Scientist: The target is a LytTR family DNA-binding domain-containing protein from Spirosomataceae, possibly just one domain: MKITNNDPEESSLCRSISVHCVNSTISLSPPDITCMEGEGNYTYIYTYSGKKYLVPKTIKNLHTHLNNDDDFIRVHKSYLINTNHIVDYTDVDRTIKMAGGKEVYISRRKSKEINRKLSNVL

The starting nanobody, numbered sequentially along its chain, is: QVQLVESGGGLVQPGGSLRLSCVASGFTVSRYFMNWFRQAPGKEREFVAGVSPNTGSTYYADSVKGRFTVSRDDAKNTVYLQMNSLKPEDTGVYYCKREGRRTSPDLWGQGTQVTVSS

All structures and binding outcomes here come from prediction, and none from measurement.

The first round is Gly50Phe, in the nanobody's CDR2. What happens?

Colleague: It is predicted to weaken binding sharply. Gly50 only grazes the target's Tyr48, and with phenylalanine no reliable complex emerges. There may be no room for a ring here. The starting design remains the reference, the best so far.

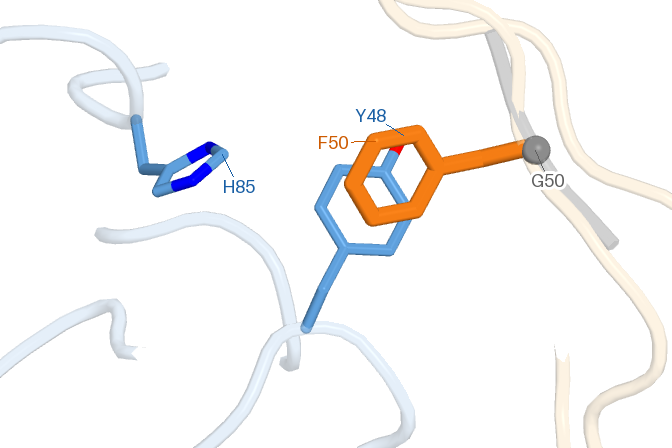
Gly50Phe overlaid on the earlier pose near target Tyr48 and His85, with the old residue gray, the new orange and the target's residues blue. Only one of the repeated predictions is pictured each time, with dashes for its possible hydrogen bonds; a bond that most other predictions lack is treated as absent in the text.

Scientist: What about Gly100Leu+Arg102Thr, in CDR3?

Colleague: The pair comes out far behind in the prediction. The nanobody's Gly100 makes a backbone hydrogen bond to target Lys97, while Arg102 holds target Asp88 through a backbone hydrogen bond and a salt bridge, and lies against Thr90. The variant has no dependable pose, and either mutation could be responsible.

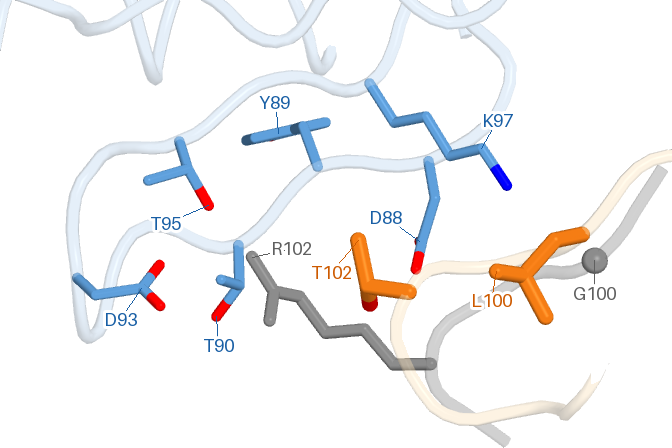
Gly100Leu+Arg102Thr overlaid on the earlier pose near target Asp88, Thr90 and Lys97.

Scientist: And Gly50Asp+Arg101Lys?

Colleague: That is expected to reduce affinity greatly, and its placement is uncertain. Arg101 in CDR3 rests against target Asp88, and lysine keeps the positive charge. Aspartate adds bulk and charge beside target Tyr48, which could suggest crowding again, though the two effects can't be separated.

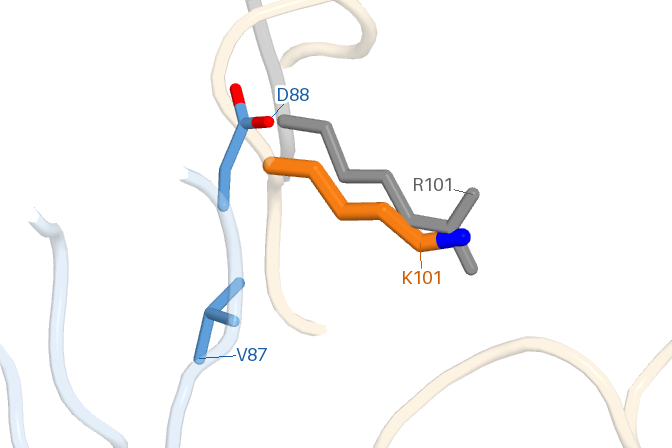
Arg101Lys overlaid on the earlier pose near target Val87 and Asp88.

Scientist: How does Tyr59Phe+Glu99Val fare?

Colleague: It underperforms badly in silico. Tyr59 in CDR2 sits against the target's Asp32, Tyr48 and His85, while Glu99 in CDR3 just brushes its Val87 and Lys97. Together the mutations remove a hydroxyl and a charge, but without a trustworthy pose the contacts can't say which matters.

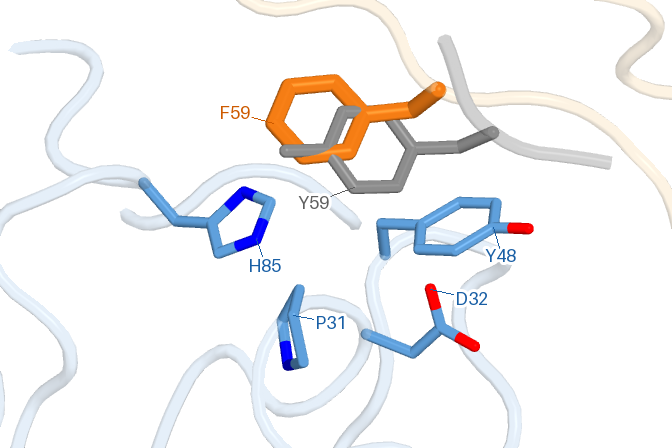
Tyr59Phe beside target Asp32, Tyr48 and His85.

Scientist: What does Asn35Ile do in CDR1?

Colleague: It is predicted to impair binding severely, leaving no convincing complex. Asn35 hydrogen-bonds to target Tyr48. Isoleucine is similar in size but nonpolar, so it may leave that tyrosine without a partner.

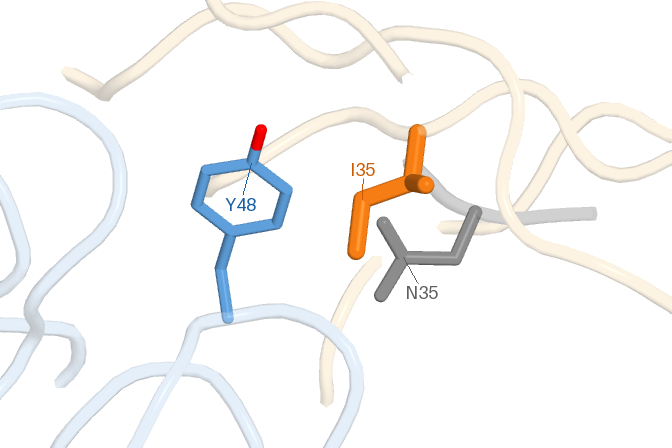
Asn35Ile beside target Tyr48.

Scientist: And Asn35Gly, at the same position?

Colleague: This also falls far behind in the prediction, with no settled pose. Glycine adds no bulk, so crowding can't explain both results. Neither replacement has a side chain that can hydrogen-bond to target Tyr48, which is the likelier common cause.

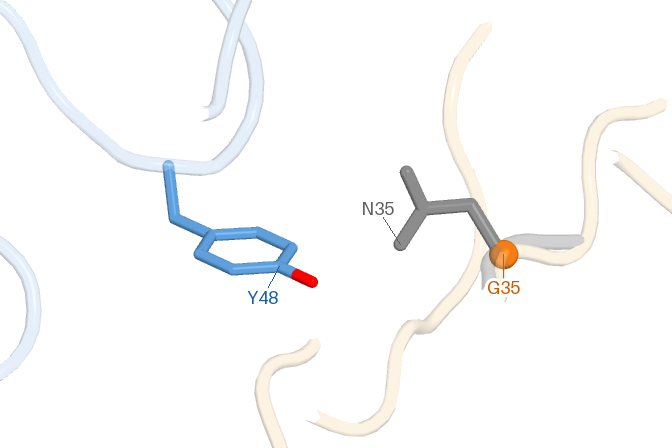
Asn35Gly overlaid on the earlier pose near target Tyr48.

Scientist: What about Tyr59Phe alone?

Colleague: It is predicted to strengthen binding and becomes the reference. The ring still lies against the target's Asp32, Tyr48 and His85, and the nanobody's Asp62 gains a salt bridge to target Lys51. The hydroxyl appears dispensable. This also points to Glu99Val as the liability in the earlier pair.

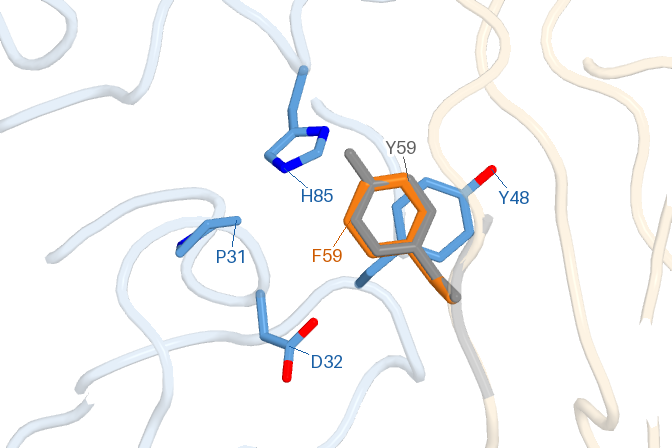
Tyr59Phe with target Pro31, Asp32, Tyr48 and His85.

Scientist: From that reference, how does Phe33Trp+Phe59Met do?

Colleague: Affinity is expected to be much reduced, and no credible pose remains. Phe33 in CDR1 nestles among the target's Tyr48, His85, Ile86, Val87 and Ala99. Tryptophan may be too large there, or methionine may poorly replace the flat ring at 59 against Tyr48 and His85. The pair doesn't distinguish these possibilities.

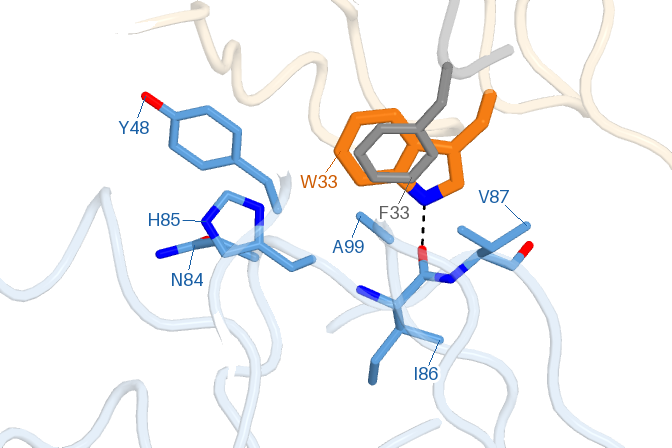
Phe33Trp among target Tyr48, His85, Ile86, Val87 and Ala99.

Scientist: What happens with Ser52Asn, in CDR2?

Colleague: It comes out ahead in the prediction and is carried forward. Serine hardly reaches target Tyr48, whereas the longer asparagine hydrogen-bonds to target His85 and the backbone of Asn84. The nanobody's Asn54 also bonds to that backbone, Thr55 settles against Asn84, and Phe59 meets target Pro31, although Asn35 loses its packing against Tyr48. The new amide plausibly anchors CDR2 on this target loop.

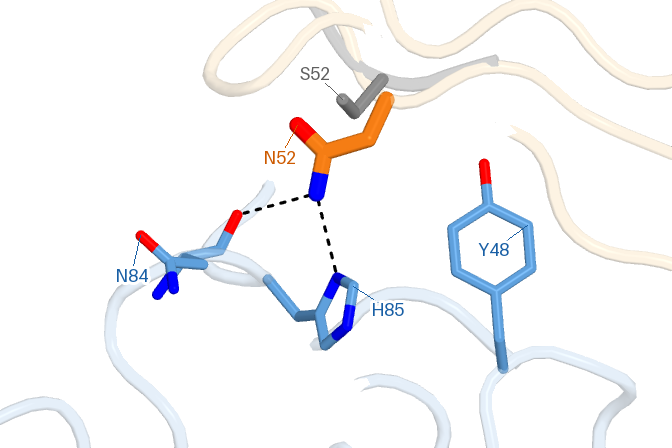
Ser52Asn near target Tyr48, Asn84 and His85.

Scientist: And its neighbor, Val51Leu?

Colleague: Predicted binding is essentially unchanged, so the reference keeps valine. Val51's backbone hydrogen bond to target Tyr48 gives way to a glancing contact, and the Asp62 salt bridge to target Lys51 disappears. Meanwhile, Asn54 bonds to the backbone of target Ile86, and Arg102 gains a salt bridge to target Asp88. These changes may roughly cancel.

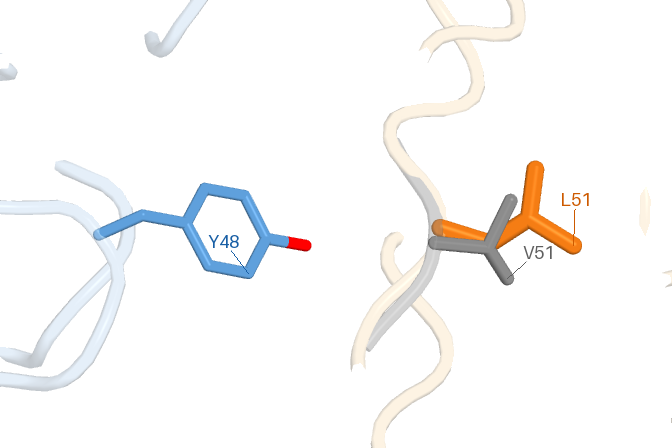
Val51Leu beside target Tyr48.

Scientist: How about Thr55Ile+Arg102Leu?

Colleague: Together they are predicted to improve binding, and both enter the reference. Ile55 lies against target Asn84, as threonine did. Leu102 gives up arginine's hydrogen bond to target Thr90 but keeps the backbone bond to Asp88, and packs against Asp88, Tyr89, Thr90, Thr95, Lys97 and Glu103.

Scientist: Why would leucine suit such polar neighbors?

Colleague: Their side chains have carbon-rich portions, which probably give it a nonpolar surface on these strands. Elsewhere, the nanobody's Asn54 bonds to the backbone of target Ile86, and its Glu99 meets target Ala99 and bonds to the backbone of target Gly100. The salt bridges from Asp62 to target Lys51 and Asp106 to target Lys97 are lost. Neither mutation can take sole credit.

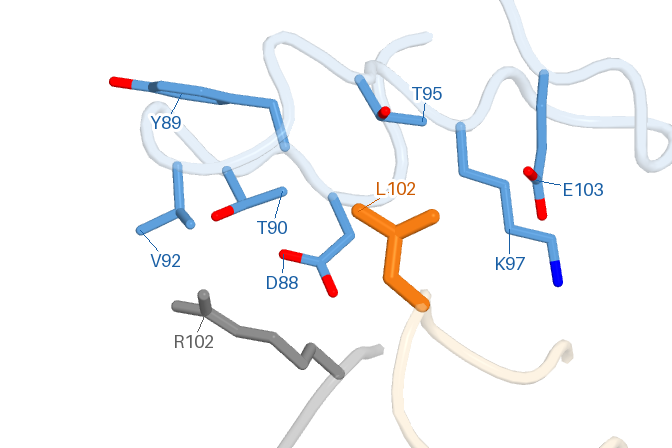
Arg102Leu among target Asp88, Tyr89, Thr90, Thr95, Lys97 and Glu103.

Scientist: What does Ile55Leu do?

Colleague: It is predicted to weaken binding greatly. Unlike isoleucine, leucine keeps no stable contact with target Asn84. Asn54 loses its bonds to the target backbone at Asn84 and Ile86, and Val51 its bond to target Tyr48. New contacts from Asn52 to Tyr48 and from Glu99 to target Val87 don't appear to compensate. Threonine and isoleucine both branch next to the backbone, so that shape may hold CDR2 in place.

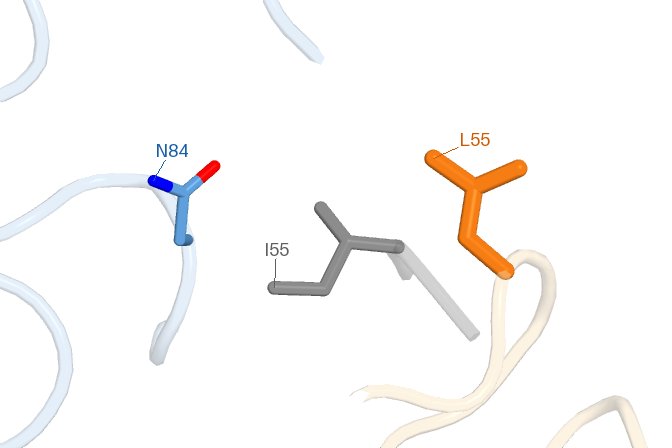
Ile55Leu near target Asn84.

Scientist: And Phe59Asn?

Colleague: It underperforms the reference in silico. Phenylalanine covers the target's Pro31, Tyr48 and His85. Asparagine hydrogen-bonds to the Pro31 backbone and still meets Tyr48, but leaves His85. Val51 also loses its bond to Tyr48, while Glu99 gains contact with target Val87. The new hydrogen bond seems a poor trade for the ring's broad surface.

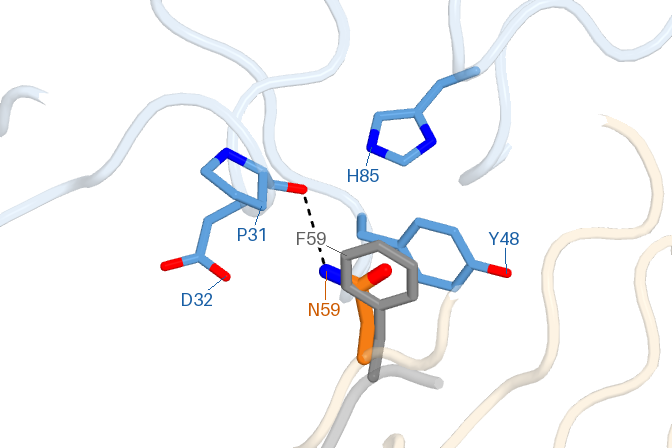
Phe59Asn near target Pro31, Tyr48 and His85.

Scientist: What about Ile55Phe?

Colleague: That is expected to reduce affinity substantially. The ring finds no lasting target contact in place of isoleucine's with Asn84. Both Asn52 and Asn54 let go of the Asn84 backbone, and Val51 loses its bond to target Tyr48, though Glu99 again meets target Val87. As with leucine, shape seems to matter more than hydrophobicity.

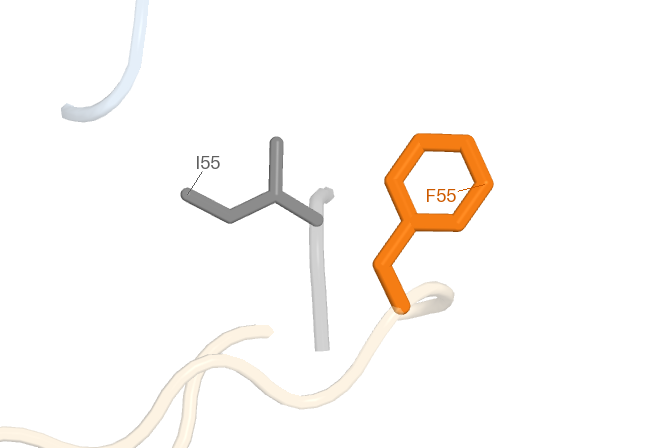
Ile55Phe with the old binder overlaid on the new pose and no target residue near enough to draw.

Scientist: How does Asn54Gly+Leu102Arg fare?

Colleague: It lands far behind in the prediction, without a reliable pose. Glycine removes the amide that bonds to the target backbone at Asn84 and Ile86, while arginine replaces the leucine fitted against the target's strands. Either could contribute.

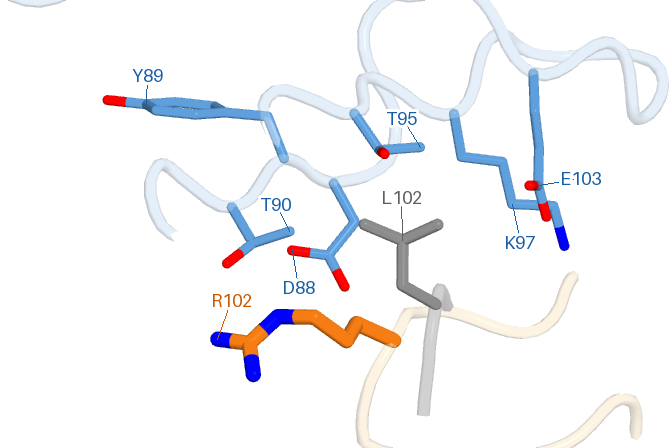
Leu102Arg overlaid on the earlier pose near target Asp88, Thr90, Thr95 and Lys97.

Scientist: And Asn52Ser+Leu102Arg?

Colleague: Restoring those starting residues is predicted to impair binding heavily. Ser52 merely skims target Tyr48, giving up the bonds to Asn84 and His85, while Val51 and Asn54 lose their hydrogen bonds too. Arg102 keeps the backbone bond to target Asp88 and the contact with Thr90, adding a salt bridge to Asp93 and a hydrogen bond to Thr95. Asp106 regains its bridge to target Lys97. These gains apparently can't offset the loosened CDR2 and the loss of leucine's broader packing.

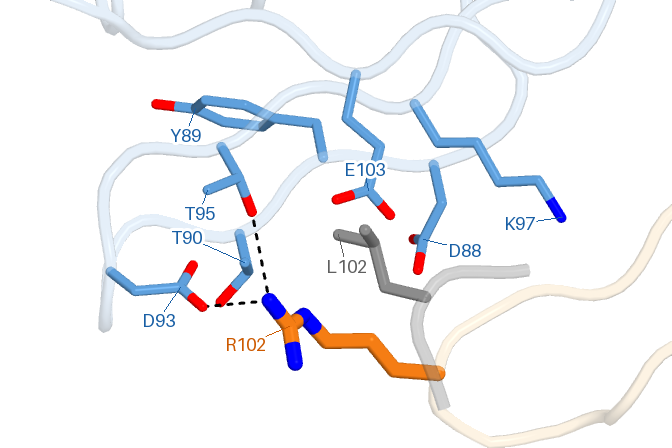
Leu102Arg near target Asp88, Thr90, Asp93 and Thr95.

Scientist: Which design is best overall?

Colleague: The one carrying Ser52Asn+Thr55Ile+Tyr59Phe+Arg102Leu. It comes out far ahead of the start in the prediction, with a confidently modelled interface. Its sequence is: QVQLVESGGGLVQPGGSLRLSCVASGFTVSRYFMNWFRQAPGKEREFVAGVNPNIGSTFYADSVKGRFTVSRDDAKNTVYLQMNSLKPEDTGVYYCKREGRLTSPDLWGQGTQVTVSS

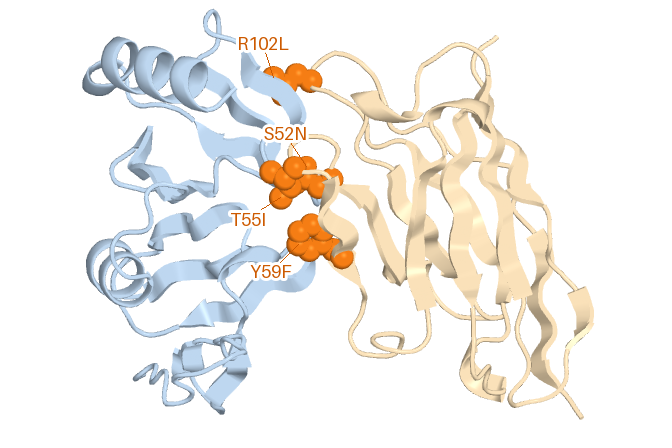
The final complex, with the target pale blue, the nanobody pale orange and side chains that differ from the start as orange spheres.

Scientist: So what does this target want from a binder?

Colleague: The predictions favor aromatic packing around target Tyr48, supplied by the nanobody's Phe33, Phe47 and Phe59, with Asn35 as a hydrogen-bonding partner. Along the target loop from Asn84 to Ile86, they favor amides at nanobody positions 52 and 54, and a side chain branched next to the backbone, such as isoleucine, at 55.

In CDR3, the favored design pairs the backbones of Gly100 and Leu102 with target Lys97 and Asp88, respectively, and lays leucine across the strand surface, though leucine's benefit is only seen alongside other mutations. It also keeps Glu99 near target Ala99, and the framework salt bridge from Lys65 to target Asp32.

The predictions argue against bulk at nanobody position 50, losing the amide at 35, valine at 99, leucine or phenylalanine at 55, and trading the ring at 59 for a small polar group. Overall, they favor close fit and hydrogen bonds to the target backbone over additional salt bridges.